# Editing a minibinder against an Amborella peptidase S26 protein

The starting design is a 94-residue minibinder that lays two helices, a loop and a short strand against the peptidase S26 domain-containing protein of Amborella trichopoda. All structures and binding effects here are computed predictions, not measurements.

Target sequence, possibly a single domain: MALVLTEFTRNKGNLIYLAHRLEYSAAISWKKYKVGEIRDDQIGDSLIKNLFQDKLTTYMHWKQGEEMASTIAGKEGTLLVRKIPLPRPTEVFVGDVVILKDPEHANDYLVRRLAAVEGYQMVSKDNNDKPFVLKKDQCWVLADNKSLSAQSSQREARDSRTFGPVTMANIIGRVIYCLCSSADHGPVQNSRFGMRDDSPVLAVELDVDEMAKVTKI

Starting binder: MEFTKEQLEKIYEKIEKLIESGKTYLYDEETGEEKELSPEEAEEEAIQSVSEALINARNPDYPYIKRRPRFIFETEEGIEEINLEEALEKILNR

Backbone model:
């Protein structure tokens, strides 16, 4: 403990990261308190939990493919993902870009936009299919790249139009930032709810000065 | 259809002005019930409605989302539902 902390504090970047982690933990705990998810006597425990538990932090995900190309540029890139261990409608919103377990290929992941959740009605314009309502814990996910066929391309257009609704539990996180290239990076355009929730996470997990030099120019 | 961050903020700003200038409702076609929304509730419903309209605008073919219940504004001329998909398309063509 002491040796690790000493080495960590000698690195200025690690001290800044620790400060951002604390700010994130405080922001999440305060948010939960303001909405009534925790009581005032639980704030301390929430701070400690969020500060030291990996399940509430972000991670980097290497993606391949152009399925989200109009939103996430390039064939390959690194994505910053906010972990969401309890993917429910109060945590993941329609319009969010999510990472989820591939329903057809174990151990694979997909990056898709959450289009609909439980209770939403899905309607066909051509009347070939009857309208249906998504059941409990079901959601509908879509690829953003409209130039790719959803019906025939196994490489790129696999979304709910080909494999149907998926369970909400398959969602593991929201994609909040794209590091696809030095010239093409920035926050992912999620739902307004998702972006409000992720604003303090981005402030903690990114070196704001380094990202500001690249994004602002 | 692709929307810039600036275009989306303009849509939200127009919606905020509508919420401030009138009344906003959720209408359930199956029951015929209306629920008047507070400005805070109306903002939340508007955010959800814009997200849904963006999904539909990006995926016009199939399937599309039908909002349940419907989110509507009361104007000076009566209760009307604003076609967000049409409004988004007009902004793209500017």
């Amino acid at each position: 403990m002491a040796l690790v902390l000493t080495e960590f504090t000698r690195n200025k970047g690690n001290l800044i990261y620790l400060a951002h982690r604390l700010e994130y933990s405080a922001a999440i705990s305060w948010k939960k308190y303001k909405v009534g998810e925790i009581r005032d006597d639980q704030i301390g425990d929430s701070l400690i939990k969020n500060l030291f538990q990996d399940k509430l932090t972000t991670y980097m995900h290497w993606k391949q493919g152009e399925e989200m190309a109009s939103t996430i540029a390039g064939k390959e890139g690194t994505l910053l993902v906010r972990k969401i261990p309890l993917p429910r409608p109060t945590e993941v919103f329609v319009g969010d870009v999510v990472i989820l377990k591939d329903p057809e290929h174990a151990n694979d992941y997909l990056v898709r936009r959450l289009a609909a959740v439980e209770g939403y009605q899905m309607v066909s314009k051509d009347n070939n299919d009857k309208p249906f309502v998504l059941k409990k814990d079901q959601c509908w996910v879509l690829a953003d790249n409209k130039s790719l066929s959803a019906q025939s391309s196994q490489r790129e257009a696999r979304d709910s139009r080909t494999f149907g609704p998926v369970t909400m539990a398959n969602i593991i996180g929201r994609v909040i930032y794209c590091l696809c290239s030095s010239a093409d990076h920035g926050p992912v355009q999620n739902s307004r709810f998702g972006m409000r929730d992720d604003s303090p996470v981005l402030a903690v997990e990114l070196d704001v000065d380094e990202m500001a030099k690249v994004t602002k120019i | 259809m692709e929307f810039t961050k600036e275009q989306l903020e303009k849509i939200y700003e127009k919606i905020e002005k509508l919420i401030e200038s009138g009344k906003t409702y959720l209408y359930d076609e199956e029951t015929g019930e209306e629920k008047e929304l507070s400005p805070e509730e109306a903002e939340e419903e508007a955010i959800q409605s814009v997200s849904e309209a963006l999904i539909n605008a990006r995926n016009p073919d199939y399937p599309y989302i039908k909002r349940r219940p419907r989110f509507i504004f009361e104007t000076e001329e009566g209760i009307e539902e604003i076609n967000l998909e049409e409004a988004l398309e007009k902004i793209l063509n500017r």

At one end, binder Glu9, Tyr12, Glu43, Glu44 and Ile47 meet a target helix carrying Arg192, Phe193 and Arg196. In the middle, the binder's second helix sets Ser51, Glu52 and Ile55 against target Val94, Tyr120, Arg113 and Ala115. The following loop reaches target Leu142, and the binder then pairs its backbone with a target strand at Gln121 and Val123.

Each step edits the baseline, meaning the best binder so far.

## Step 1: E44V+S51M

With E44V+S51M in place, the target is predicted to be engaged far worse than by the baseline. In the binder's second helix, Glu44 rests against target Phe193, while Ser51 hydrogen-bonds to the backbone of target Val94. Methionine may be too long for that spot, but the variant cannot be placed reliably, and either edit could be responsible. Both are dropped.

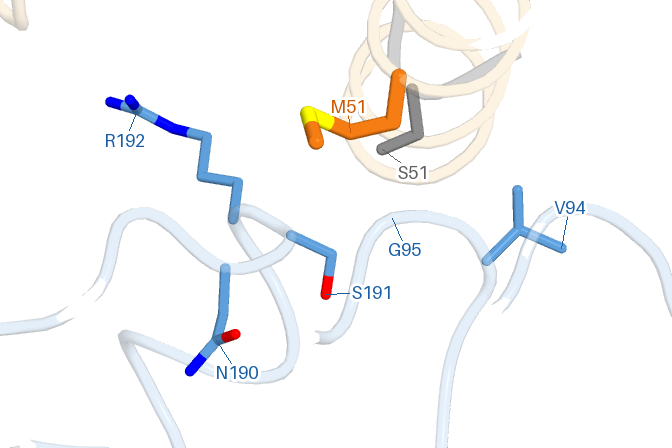
S51M laid onto the earlier pose, with the old side chain gray, the new one orange, and target residues including Val94, Gly95 and Arg192 blue. These views use one predicted model apiece and draw its polar contacts as dashes; some don't hold up in repeat predictions, and the text doesn't count them.

## Step 2: K5Q+I55L

The K5Q+I55L variant is modelled as engaging the target far less strongly than the baseline. Binder Lys5, in the first helix, has no steady partner, whereas Ile55 sits against target Arg113 and Ala115. That casts suspicion on I55L: leucine is equally hydrophobic but branches differently. No dependable pose emerges to confirm this, and the baseline stands.

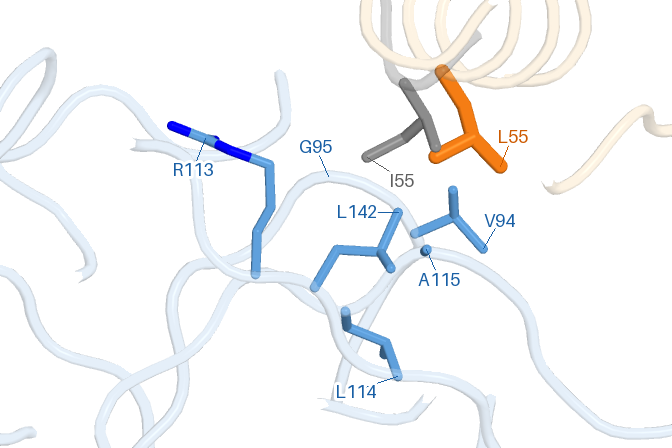
I55L among target Val94, Arg113, Ala115 and Leu142.

## Step 3: N59F+P63F

N59F+P63F is expected to improve binding. In the binder's loop, Asn59 contacts target Leu142, and Phe59 extends that coverage to Ala143 and Asp144. In the binder's strand, Pro63 lies against target Met122 and Trp140, while Phe63 meets Met122 and Leu142. Elsewhere, binder Arg58 settles against target Arg113, Tyr62 trades target Ser124 for Arg161, and Ser51 loses its hydrogen bond.

The rings plausibly bury more of this hydrophobic patch, though their contributions cannot be separated here. Both edits enter the baseline.

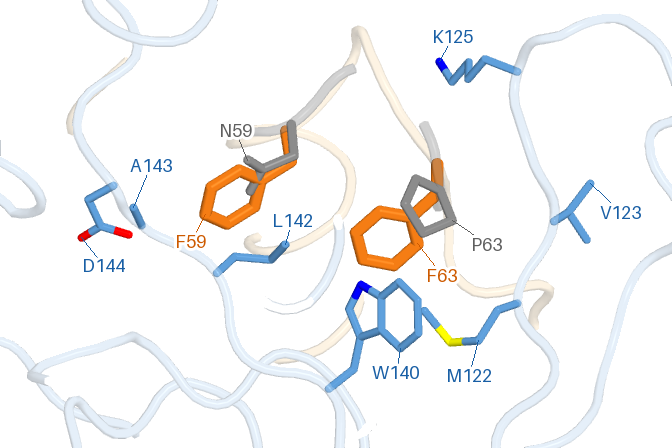
N59F and P63F with target Met122, Trp140, Leu142, Ala143 and Asp144.

## Step 4: K5F+I55Y

With K5F+I55Y, the modelled complex seems far more loosely bound. Binder Lys5 only grazes target Gln189, while Ile55 again gives up its seat against target Arg113 and Ala115. A tyrosine ring may not fit there, although the variant's placement is too uncertain to show it. Neither edit is kept.

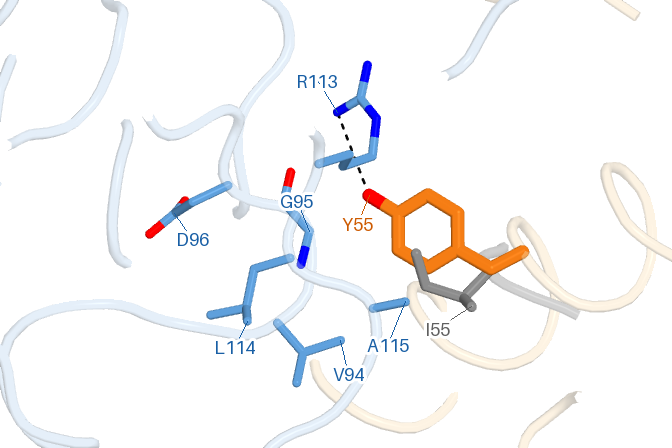
I55Y beside target Val94, Asp96, Arg113 and Ala115.

## Step 5: L8F+F63L

If L8F+F63L is introduced, the predicted verdict for binding is essentially no change. Binder position 8, in the first helix, skims target Gln189 either way. The pose shifts, and Leu63 exchanges the ring's contacts with target Met122 and Leu142 for Lys125, also taking over binder Tyr64's backbone pairing with target Val123. The strand may compensate by sliding. The baseline is unchanged.

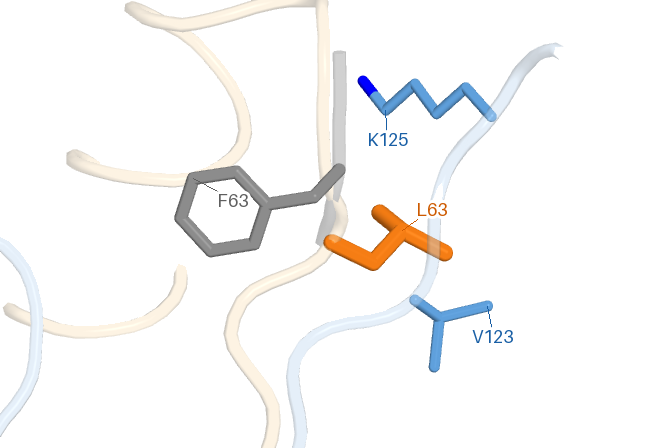
F63L near target Val123 and Lys125, with the old binder laid onto the new pose.

## Step 6: R58Q+Y64T

R58Q+Y64T is roughly neutral for predicted binding. Binder Arg58, ending the second helix, sits near the likewise positive target Arg113. Gln58 removes that charge, keeps the backbone hydrogen bond to target Lys146 and adds a hydrogen bond to Asp144. On the binder's strand, however, Thr64 loses tyrosine's backbone pairing with target Val123 and its contact with Lys125. Gains and losses may cancel, and neither edit is adopted.

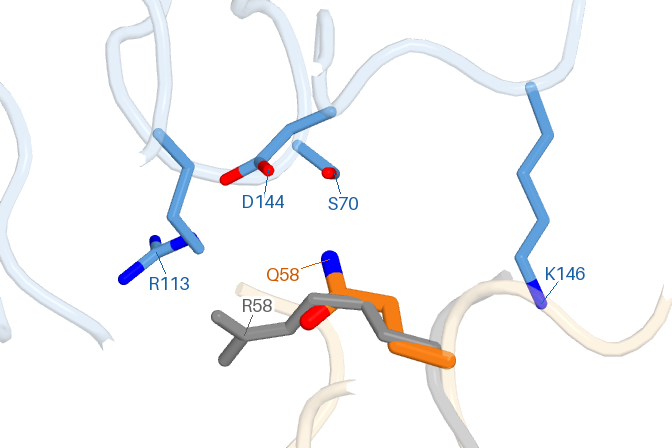
R58Q with target Ser70, Arg113, Asp144 and Lys146.

## Step 7: R58E+F59N

With R58E+F59N in place, computed engagement of the target is far worse than the baseline's. Binder Glu58 might seem a natural partner for target Arg113, but it forms no salt bridge and loses the backbone bond to Lys146; nearby target Asp144 may repel it. Binder Asn59 retains target Leu142 but gives up Ala143 and Asp144, and binder Lys66 unpairs from target Gln121. Both edits could contribute, and both are discarded.

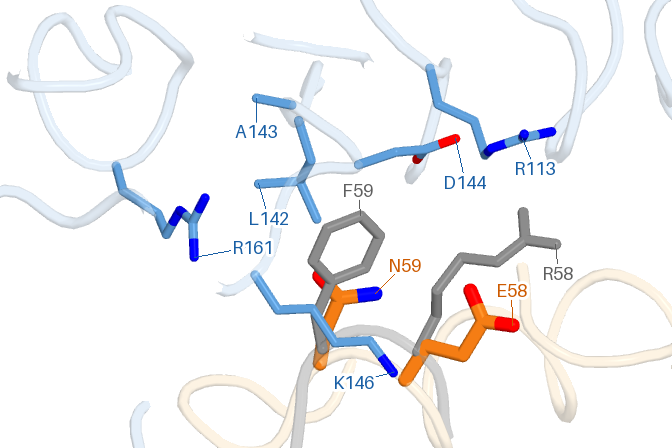
R58E and F59N with target Arg113, Leu142, Asp144 and Lys146.

## Step 8: E52I+F63M

The E52I+F63M variant is predicted to engage the target about as strongly as the baseline. Binder Ile52 cannot make glutamate's hydrogen bond to target Tyr120 but still leans on the ring, suggesting that the bond is dispensable. Binder Met63 behaves like the earlier leucine, leaving target Met122 and Leu142 for Lys125 and backbone pairing with Val123. The baseline stays.

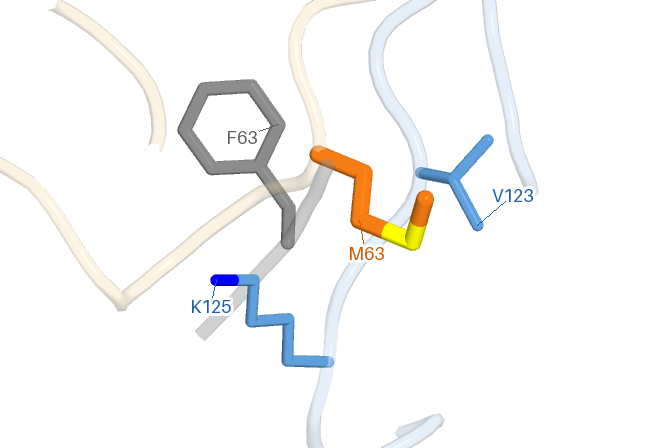
F63M near target Val123 and Lys125, with the old binder laid onto the new pose.

## Step 9: D61N+I65E

D61N+I65E is expected to weaken binding. Binder loop position 61 only brushes target Lys125 before and after. Binder Ile65 lies against target Tyr120, a contact that Glu65 largely loses, and neighbouring Lys66 loses its backbone pairing with target Gln121. The likelier cause is a charge replacing a hydrophobic, strand-favoring side chain. The pair is set aside.

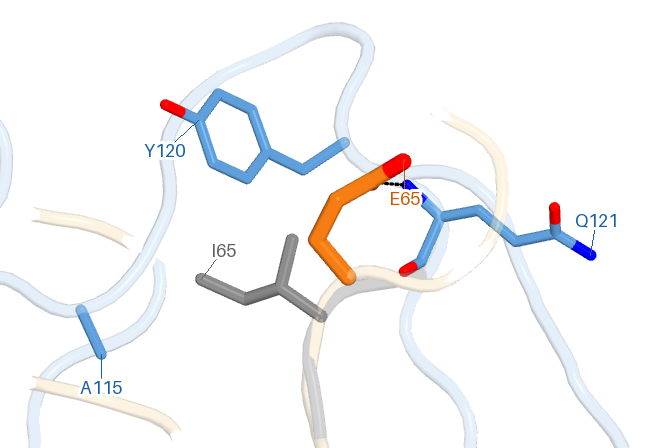
I65E beside target Ala115, Tyr120 and Gln121.

## Step 10: E44A+Q48I

With E44A+Q48I, the computed complex seems about as tightly bound. Both positions face target Phe193 from the binder's second helix. The short Ala44 surrenders most of glutamate's contact with the ring, and Ile48, like the glutamine before it, hardly reaches it. Little new hydrophobic surface appears to be buried, and the baseline is retained.

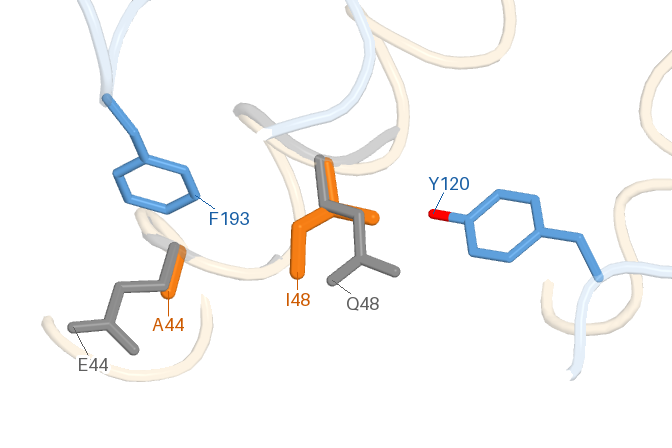
E44A and Q48I with target Tyr120 and Phe193.

## Step 11: R58Q+K66E

If R58Q+K66E is introduced, the forecast for binding is little or no change. Binder Gln58 leaves target Arg113 and keeps only a glancing contact with Lys146, perhaps trading lost contact for reduced repulsion. Just past the binder's strand, Glu66 preserves lysine's backbone pairing with target Gln121 and contact with Val123, adding a hydrogen bond to Gln121. The charge reversal seems tolerated, but neither edit is carried forward.

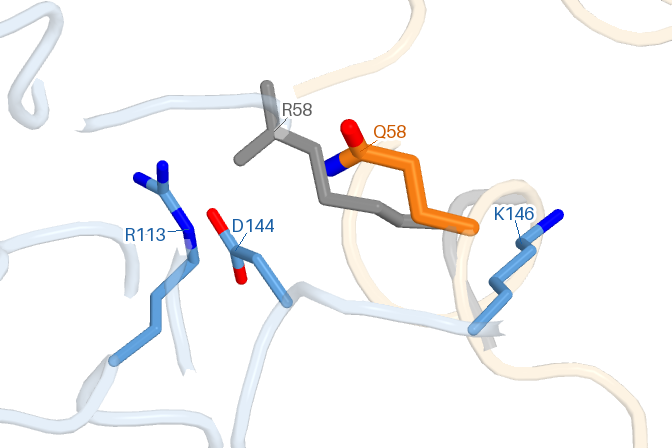
R58Q with target Arg113, Asp144 and Lys146.

## Step 12: E43D+I47W

E43D+I47W is predicted to be unfavorable for binding. In the binder's second helix, Glu43 forms a salt bridge with target Arg196, which the shorter Asp43 loses. Trp47 keeps isoleucine's contacts with target Arg192 and Phe193 and also reaches Arg196, yet distant binder Arg58 and Tyr64 lose packing. The missing bridge or the bulky ring could explain the result. Both edits are dropped.

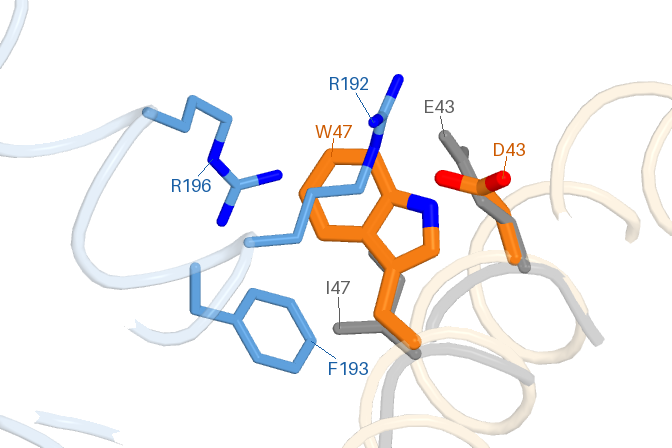
E43D and I47W facing target Arg192, Phe193 and Arg196.

## Step 13: I47E+F59I

With I47E+F59I in place, the target is expected to be engaged far worse than by the baseline. Binder Glu47 still meets target Arg192 and Phe193, adding Ser191 and a hydrogen bond to the Arg192 backbone. That arginine's salt bridge switches from binder Glu9 to Glu16. Binder Ile59 keeps only target Leu142, and Pro60 loses its backbone bond to target Lys125.

Partly burying a charge may cost more than the new bond repays, and losing the ring at 59 again accompanies a large drop. Neither edit is kept.

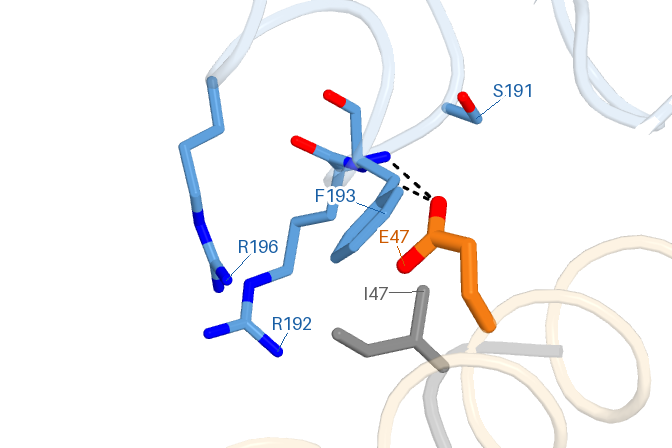
I47E with target Ser191, Arg192, Phe193 and Arg196.

## Step 14: K5Q+Q48I

The K5Q+Q48I variant is modelled as engaging the target more strongly than the baseline. Binder Ile48 now rests on target Phe193, which Gln48 merely grazes. Binder Gln5 stays peripheral, near target Gln189 and Arg192, where removing a positive charge might help.

Q48I brings no gain alongside E44A in step 10, so either its packing depends on its neighbours, E44A offsets it, or K5Q supplies the benefit. Both edits join the baseline.

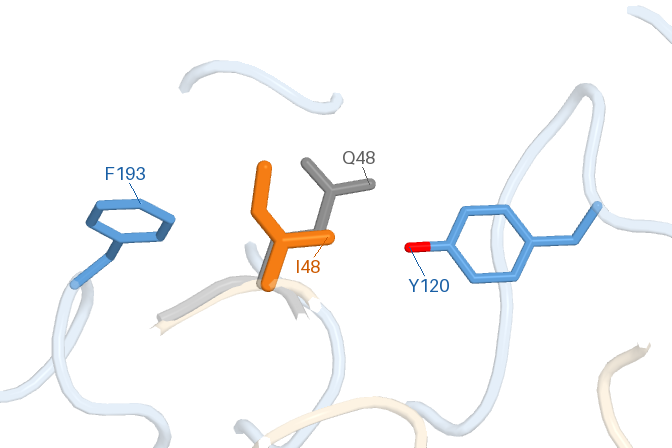
Q48I with target Tyr120 and Phe193.

## Step 15: R58Q+N83D

R58Q+N83D is expected to leave binding about as is. Binder Gln58 removes the like charge beside target Arg113 but loses the backbone bond to Lys146, which gains a salt bridge with binder Glu2. Binder loop position 83 has no steady target contact in either form. Glutamine again looks like an even trade at 58, and the baseline holds.

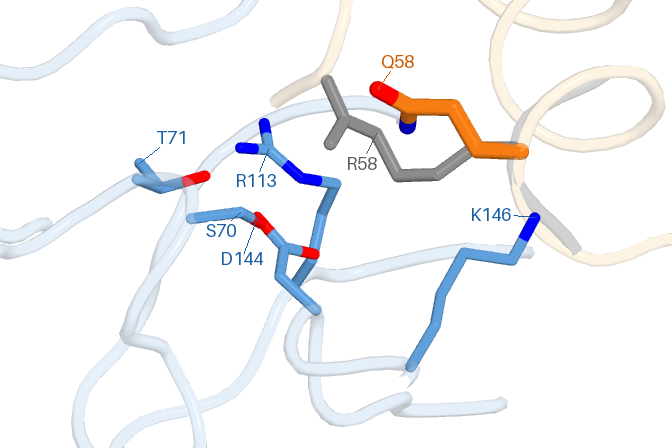
R58Q with target Ser70, Thr71, Arg113, Asp144 and Lys146.

## Step 16: I65V+K66R

With I65V+K66R, the predicted complex seems more loosely bound. Binder Val65 touches target Tyr120 and Met122 as isoleucine does, but with one carbon fewer. Binder Arg66 keeps the backbone pairing with target Gln121 while losing lysine's packing against it. These small differences do not clearly explain the result. Both edits are left behind.

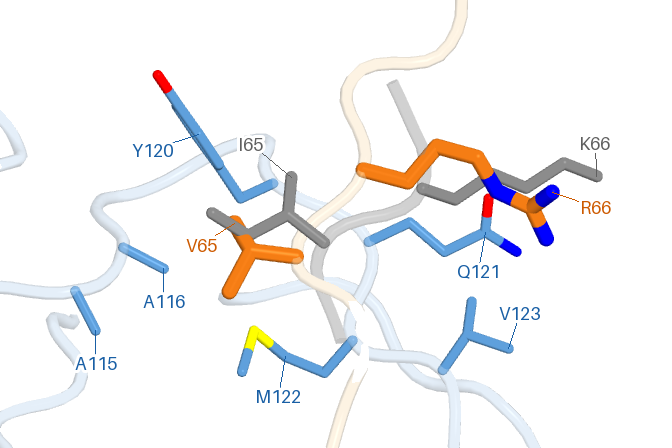
I65V and K66R along target Tyr120, Gln121, Met122 and Val123.

## Step 17: Y64T+K66R

If Y64T+K66R is introduced, the computed verdict for binding is impairment. Both binder positions keep their backbone pairing. Thr64 replaces the ring's packing against target Val123 and Lys125 with a hydrogen bond to Lys125, and Arg66 leans on target Val123 instead of Gln121. K66R is common to this decline and the previous one, making it a suspect, though it is never tested alone. The baseline stays.

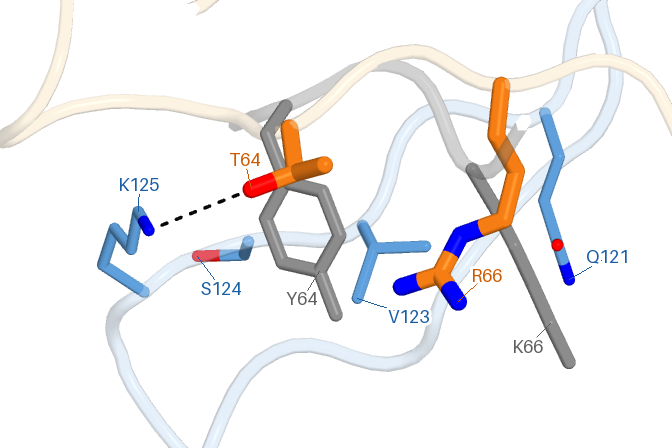
Y64T and K66R along target Gln121, Val123, Ser124 and Lys125.

## Step 18: T4S+Y62T

T4S+Y62T is about neutral for modelled binding. Binder position 4, just before the first helix, has no steady partner either way. In the binder's loop, Thr62 retains tyrosine's contact with target Arg161 but loses its backbone pairing with Lys125, suggesting that neither the ring nor that bond is essential. Neither edit is adopted.

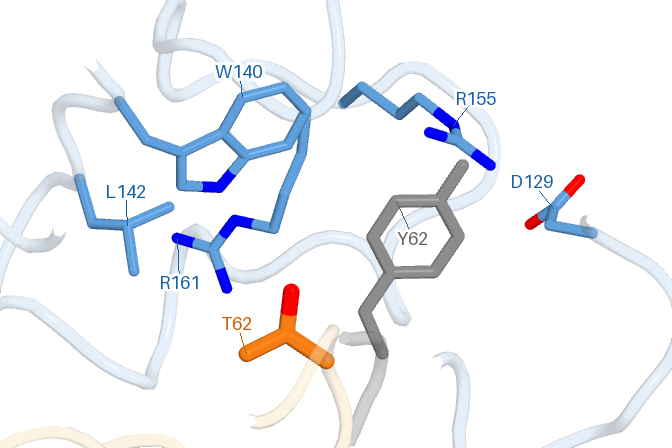
Y62T among target Asp129, Trp140, Leu142 and Arg161.

## The final design and what this target wants

The best design comes from step 14 and carries K5Q+Q48I+N59F+P63F. It is predicted to bind far better than the start, with a confidently modelled interface.

Final binder: MEFTQEQLEKIYEKIEKLIESGKTYLYDEETGEEKELSPEEAEEEAIISVSEALINARFPDYFYIKRRPRFIFETEEGIEEINLEEALEKILNR

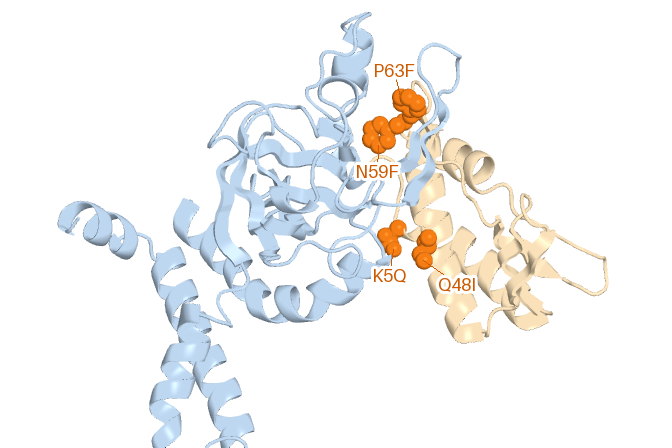
The final complex, with the target pale blue, the binder pale orange, and side chains that differ from the start as orange spheres.

Because the edits come in pairs, preferences at single positions are inferences. The predictions favor hydrophobic cover at both ends of the site: binder Phe59 over target Leu142 through Asp144, and binder Ile47 and Ile48 on target Phe193, with an acidic partner for Arg192 nearby. Between them, they favor binder Ile55 against target Arg113 and Ala115, and probably a small residue at 51.

Along the target strand from Gln121 to Lys125, they favor backbone pairing supported by binder Phe63, Tyr64 and Ile65. There appears to be room for leucine or methionine at binder position 63, isoleucine at 52, glutamine at 58, threonine at 62 and glutamate at 66.

The predictions argue against leucine or tyrosine at binder position 55, losing the ring at 59, and glutamate at 47, 58 or 65. More tentatively, they disfavor arginine at 66 and a shortened acid at 43 combined with tryptophan at 47.